# Edits to an antibody Fv against an Entomomonas heavy-metal-associated domain

The target was a heavy-metal-associated domain-containing protein from Entomomonas.

Target sequence: MTTVIKFYIADMTCNHCVKTLTTAIQNKEPNAQVEIDLTKHQLSIKSTIKPFDIEQIIKQAGFTPQPI

Starting Fv, with VH and VL each numbered sequentially: VH: QVQLQESGPGLVKPSETLSLTCTVSGYSGSRVYTYNWIRQPFGKGLEWMGYILHFGSTTFNPSLKNRVTISRDTSKNQFSLKLSSVTAADTAVYYCARIDLKSLEHYWGQGTTVTVSS VL: DIQMTQSPSSLSASVGDRVTITCRASQDISKSLNWYQQKPGKAPKLLIYYADTLQSGVPSRFSGSGSGTDYTFTISSLQPEDIATYFCQQDYSFDETFGGGTKLEIK

Every structure and outcome below was predicted by a model, not measured in an experiment.

Trial 1. The edits were VH Leu53→Ile/Lys102→Ser. Leu53 had rested against target Thr20 and Thr23, while Lys102 had formed a salt bridge with target Asp11, touched Phe63 and hydrogen-bonded to the Gly62 backbone. Affinity was predicted to decrease sharply, and the starting design remained the incumbent. The variant could not be placed reliably on the target. Serine lacks lysine's reach and charge, a plausible cause, although the branching of Ile53 may also have mattered.

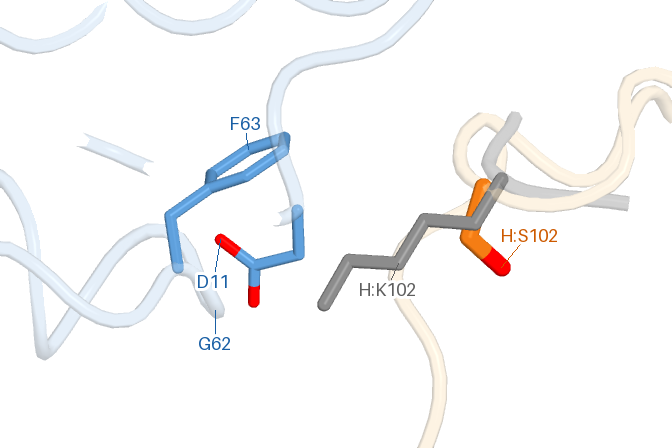
VH Lys102→Ser laid onto the earlier pose, with the old side chain gray, the new one orange and target Asp11, Gly62 and Phe63 blue. Here and below, any dashes link polar atoms that lie close in one sampled model; the discussion ignores those that don't recur across predictions.

Trial 2. VH Leu101→Gln/VL Tyr92→Asn replaced a leucine lying against target His16 and a tyrosine whose backbone hydrogen-bonded to target Asn15. Predicted binding was about flat, and the incumbent stayed. Both contacts survived, and VH Leu104 also reached His16. Neither original side chain appeared essential, as might be expected at VL 92, where the bond came from the main chain.

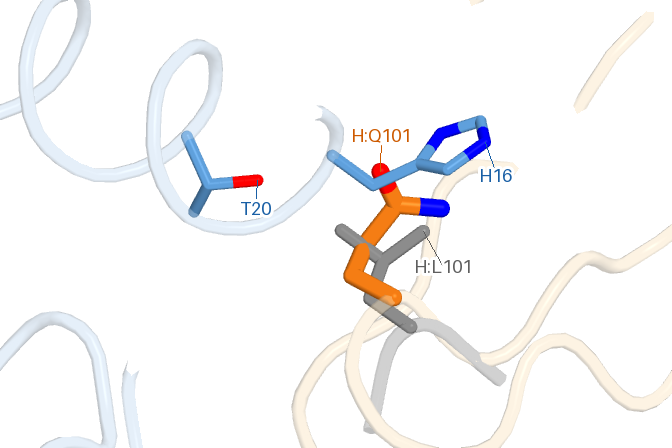
VH Leu101→Gln with target His16 and Thr20.

Trial 3. In VH Leu104→Gln/VL Ser93→Gly, the leucine had contacted target Cys14, and the serine backbone had bonded to target Lys19. The complex was expected to form more readily, and both edits were carried forward. Gln104 only grazed Cys14, Gly93 kept the backbone bond, and VH Tyr51 gained contact with target His16. Glycine may have eased the CDR-L3 conformation, or glutamine may have suited a partly exposed site; their effects were not separated.

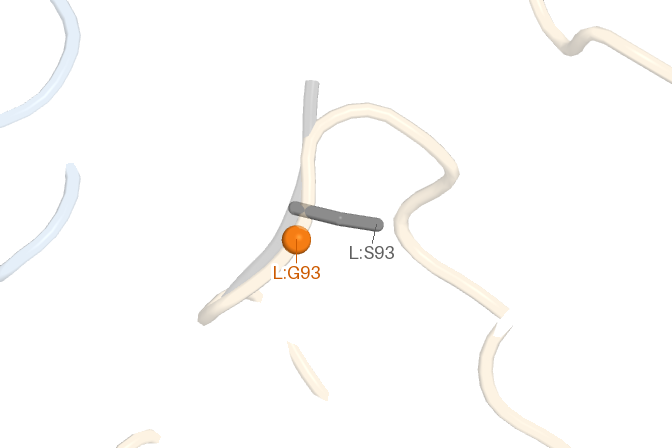
VL Ser93→Gly, with no target residue near enough to be drawn.

Trial 4. VH Ser30→Asn/Phe55→Asp changed a serine with no consistent target contact and a ring that covered target Thr20, Thr23, Ala24 and Ala61. Modeling suggested much looser binding than the incumbent's, and the edits were dropped. No dependable binding arrangement emerged. The methyl-bearing helical surface probably suited a broad hydrophobic ring far better than a carboxylate, which is costly to strip of water, though Asn30 was not tested alone.

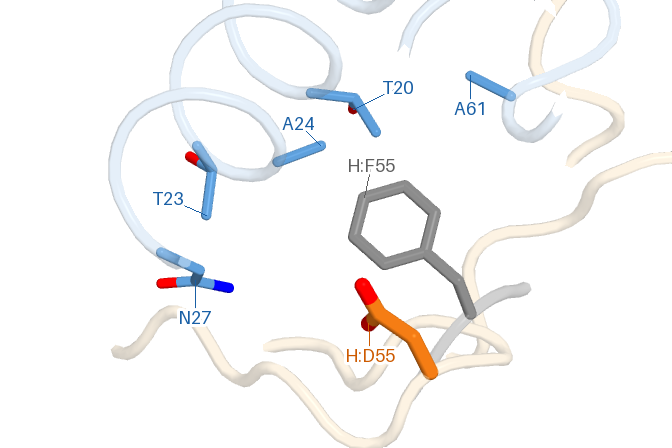
VH Phe55→Asp with target Thr20, Thr23, Ala24, Asn27 and Ala61.

Trial 5. VH Val32→Ala/VL Gly93→Leu altered a valine seated on target Gly62 and Phe63 and the glycine bonded to target Lys19. Set against the incumbent, the variant was far inferior in predicted binding and was discarded. Ala32 only brushed Ala61 and Gly62, whereas Leu93 retained the backbone bond. VH Leu101 gained target Thr20, but VH Tyr51 lost His16 and VH Phe55 lost Thr23. Reduced packing at VH 32, added bulk at VL 93, or both may have shifted the fit.

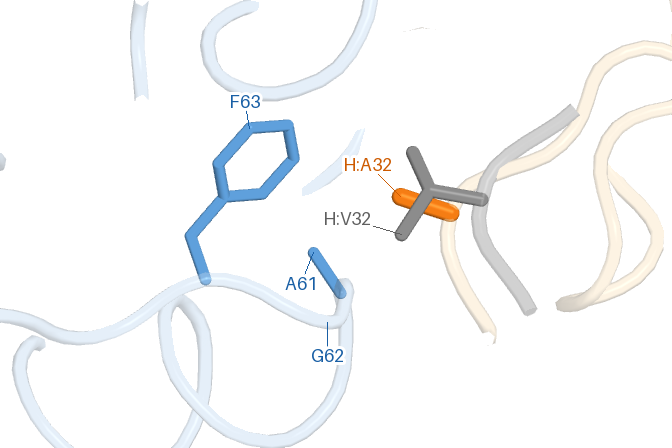
VH Val32→Ala with target Ala61, Gly62 and Phe63.

Trial 6. The edits were VL Tyr92→Leu/Phe94→Ala. The tyrosine backbone had bonded to target Asn15, and the phenylalanine had lain against target Lys19. Affinity was predicted to decrease, so the incumbent stood. Leu92 made only glancing contact with Asn15 and Lys19, Ala94 made no lasting contact, and VL Asp91 stopped packing against target His16. Removing a ring from beside the lysine's aliphatic stem plausibly loosened the loop, though Leu92 may have contributed.

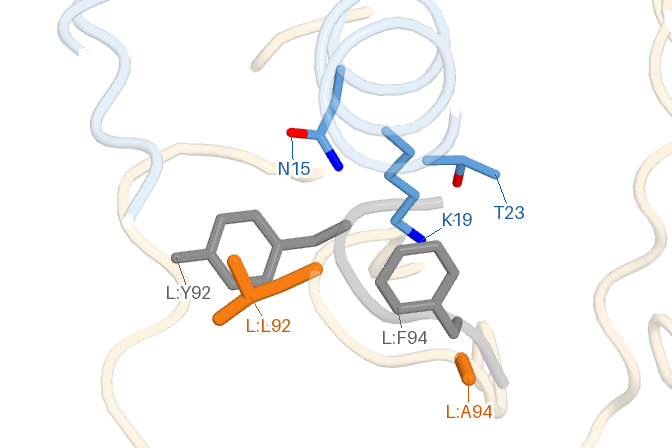
VL Tyr92→Leu/Phe94→Ala with target Asn15, Lys19 and Thr23.

Trial 7. In VL Ser32→Thr/Glu96→His, the serine had touched target Asn15, and the glutamate had hydrogen-bonded to target His16 and formed a salt bridge with Lys19. The prediction put binding steeply down, and neither edit was kept. The variant's position on the target was uncertain. Histidine cannot supply a negative charge opposite Lys19, which offered a likely explanation without excluding an effect of Thr32.

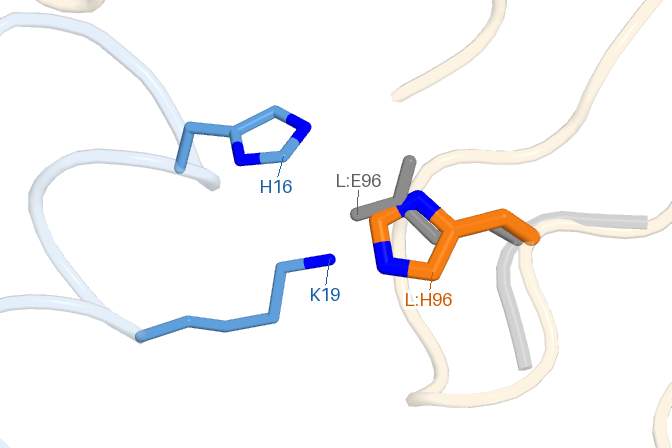
VL Glu96→His laid onto the earlier pose, with target His16 and Lys19.

Trial 8. VH Tyr51→Leu/VL Phe94→Gln replaced rings that had contacted target His16 and Lys19, respectively. The complex was expected to form less readily, and the incumbent was retained. Neither new side chain held a target contact, and VL Asp91 and Tyr92 lost their backbone bonds to target Asn15. As in trial 6, replacing Phe94 coincided with losses nearby in CDR-L3, suggesting that its ring helped seat the loop, although neither trial isolated it.

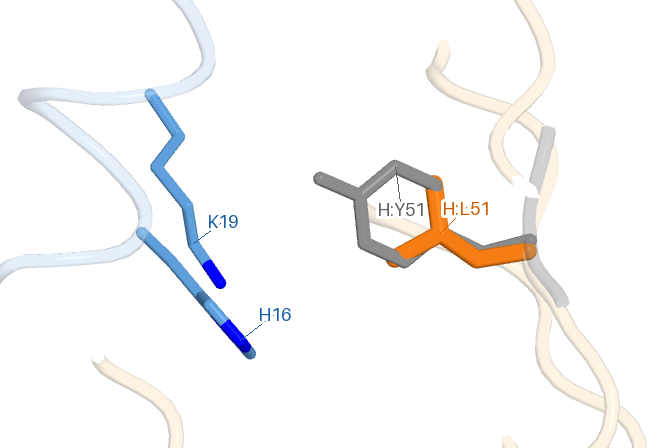
VH Tyr51→Leu with target His16 and Lys19.

Trial 9. The single edit VH Leu101→Ala shortened a side chain that touched target His16. The modeled complex suggested tighter binding, and the variant became the incumbent. Ala101 still met His16, and VH Val32 gained contact with target Thr20. Since the longer glutamine had brought no apparent gain in trial 2, small size probably mattered here, perhaps by letting the surfaces settle closer.

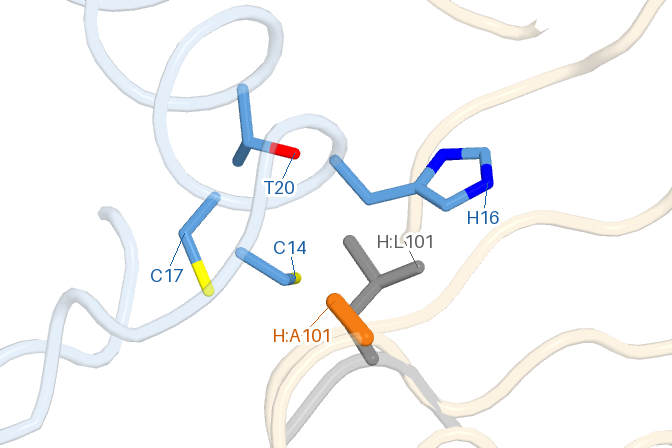
VH Leu101→Ala with target Cys14, His16, Cys17 and Thr20.

Trial 10. VH Thr34→Glu/VL Gln55→Glu changed two residues without persistent target contacts. Compared with the incumbent, the variant had superior predicted binding, and both edits were adopted. Glu34 hydrogen-bonded to and packed against target His16, while Glu55 remained out of contact. VH Lys102 gained a backbone bond to target Thr13, VH Gln104 settled against Cys14, and VH Leu53 lost Thr20. The longer reach to His16 was the most direct explanation, but an indirect effect of Glu55 remained possible.

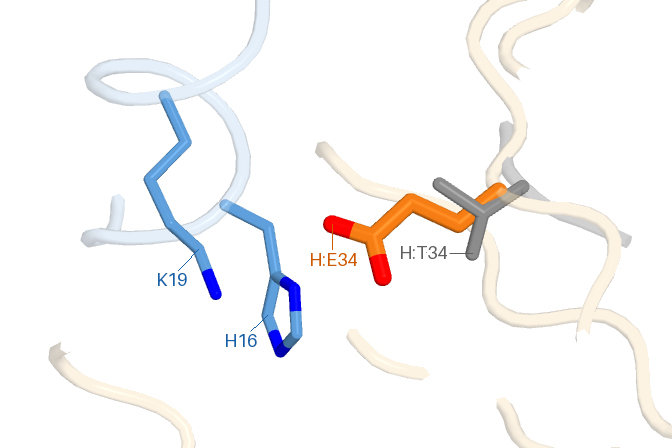
VH Thr34→Glu with target His16 and Lys19.

Trial 11. VH Arg31→Lys exchanged a residue that had no regular contact with the target. Affinity was predicted to stay roughly level, and the incumbent kept its arginine. Lysine did not engage the target either, so this charge-preserving swap presumably left the interface undisturbed.

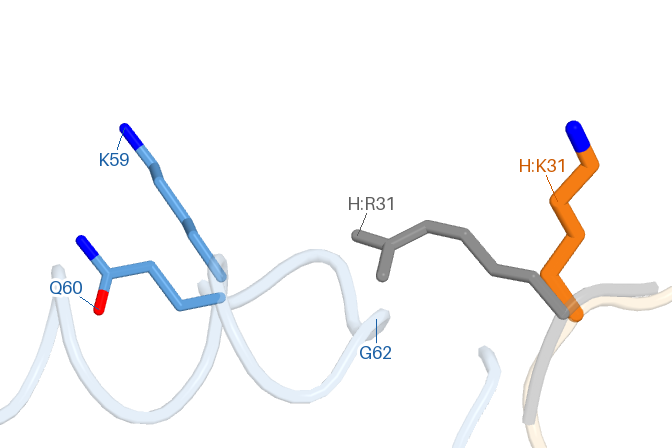
VH Arg31→Lys with target Lys59, Gln60 and Gly62.

Trial 12. In VH Glu34→Phe/Thr59→Val, the glutamate had touched and bonded to target His16, and the threonine had lacked a stable contact. Computed binding was essentially flat, and the edits were not retained. Phe34 lay against His16 and Lys19, while Val59 stayed unengaged. His16 gained hydrogen bonds with VH Gln104 and VL Glu96 but lost its bond with VL Asp91, and VH Phe55 lost target Ala61. These changes may have balanced, suggesting that reaching His16 mattered more than charge at VH 34.

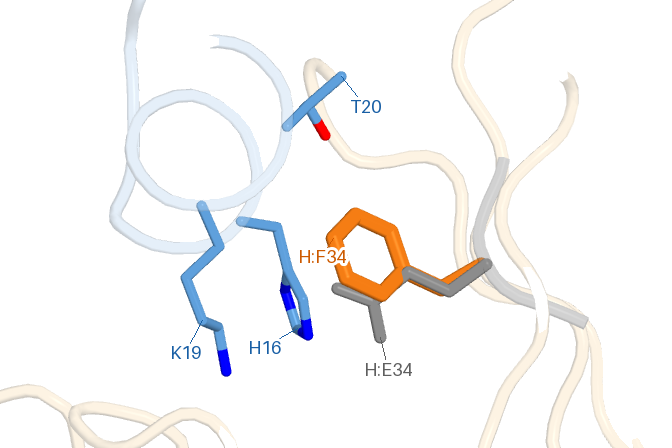
VH Glu34→Phe with target His16, Lys19 and Thr20.

Trial 13. VH Phe55→Pro/VL Tyr92→His replaced the ring spanning target Thr20, Thr23, Ala24 and Ala61 and the tyrosine bonded through its backbone to target Asn15. The complex was expected to form far less readily, and the incumbent stayed. His92 kept the bond, but Pro55 reached only Thr20 and Ala24. VH His54 lost its bond to the Ala61 backbone, VH Leu53 lost Thr23, and VH Glu34 no longer packed against target His16. Proline's smaller surface and constrained backbone probably disturbed CDR-H2, although His92 could have shared responsibility.

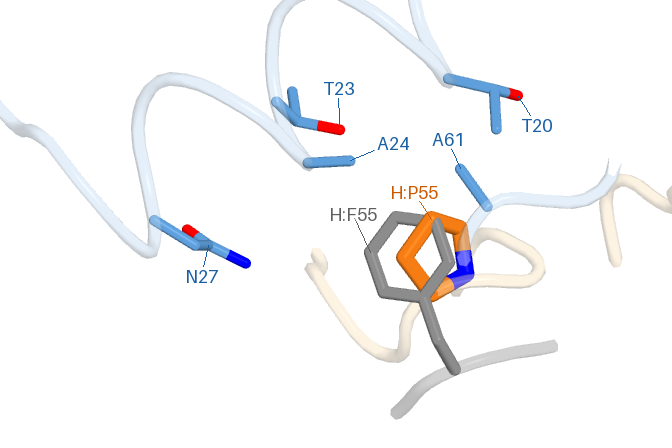
VH Phe55→Pro with target Thr20, Thr23, Ala24, Asn27 and Ala61.

Trial 14. The edits were VL Ser32→Asn/Asp91→Tyr. The serine had just skimmed target Asn15; the aspartate had touched and hydrogen-bonded to target His16, with its backbone bonded to Asn15 and Lys19. Modeling indicated tighter binding, and both edits entered the incumbent. Tyr91 gave up the His16 hydrogen bond but kept the backbone bonds and lay against Asn15 and His16, while Asn32 made fuller contact with Asn15. Added packing from either or both apparently outweighed the lost bond.

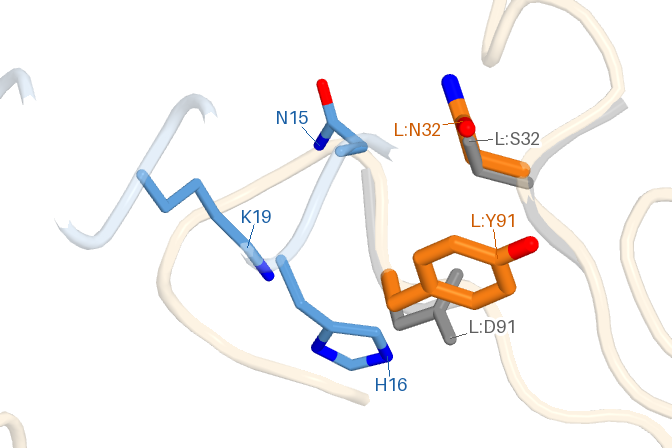
VL Ser32→Asn/Asp91→Tyr with target Asn15, His16 and Lys19.

Trial 15. VH Val32→His changed the valine resting on target Gly62 and Phe63. Against the incumbent, predicted binding was far inferior, and the edit was rejected. The model yielded no trustworthy placement. Histidine was probably too large or polar for this spot, which, taken with the paired alanine edit in trial 5, suggested a preference for a hydrophobic side chain of about valine's size.

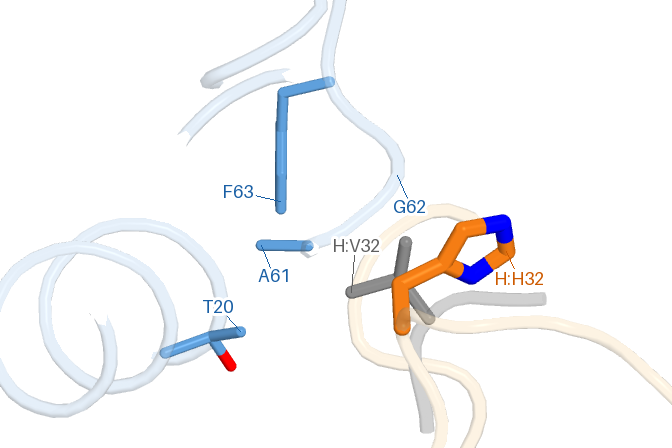
VH Val32→His with target Thr20, Ala61, Gly62 and Phe63.

The best design came from trial 14 and carried VH Thr34→Glu/Leu101→Ala/Leu104→Gln and VL Ser32→Asn/Gln55→Glu/Asp91→Tyr/Ser93→Gly. Its predicted binding was far better than that of the starting design, and its interface was modeled with confidence.

Final sequence: VH: QVQLQESGPGLVKPSETLSLTCTVSGYSGSRVYEYNWIRQPFGKGLEWMGYILHFGSTTFNPSLKNRVTISRDTSKNQFSLKLSSVTAADTAVYYCARIDAKSQEHYWGQGTTVTVSS VL: DIQMTQSPSSLSASVGDRVTITCRASQDISKNLNWYQQKPGKAPKLLIYYADTLESGVPSRFSGSGSGTDYTFTISSLQPEDIATYFCQQYYGFDETFGGGTKLEIK

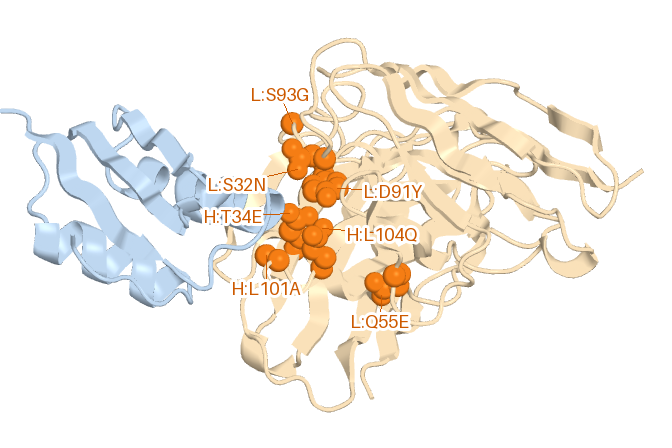
The final complex, with the target pale blue, the binder pale orange and the side chains that differ from the start as orange spheres.

The predictions favored a binder that surrounded target Asn15, His16 and Lys19. Around His16, they preferred a side chain long enough to reach it at VH 34 (glutamate or phenylalanine) and a small alanine at VH 101, the only gain traced to a single edit. The favored combinations also placed VH Gln104 against Cys14 and His16, and VL Asn32 and Tyr91 against Asn15. Lys19 appeared best served by an acid at VL 96, an aromatic ring at VL 94 and backbone bonds from VL 91 and 93, with glycine favored at the latter.

Across the rest of the site, the predictions favored an aromatic VH 55 over target Thr20, Thr23, Ala24 and Ala61, flanked by VH Leu53 and the hydrogen-bonding VH His54 and Ser57. They also favored a compact hydrophobic VH 32 on target Gly62 and Phe63, and a long, positive VH 102 beside target Asp11. They argued directly against histidine at VH 32 and, through paired edits, against shrinking that valine, removing the rings at VH 51, VH 55 or VL 94, or giving up either salt bridge.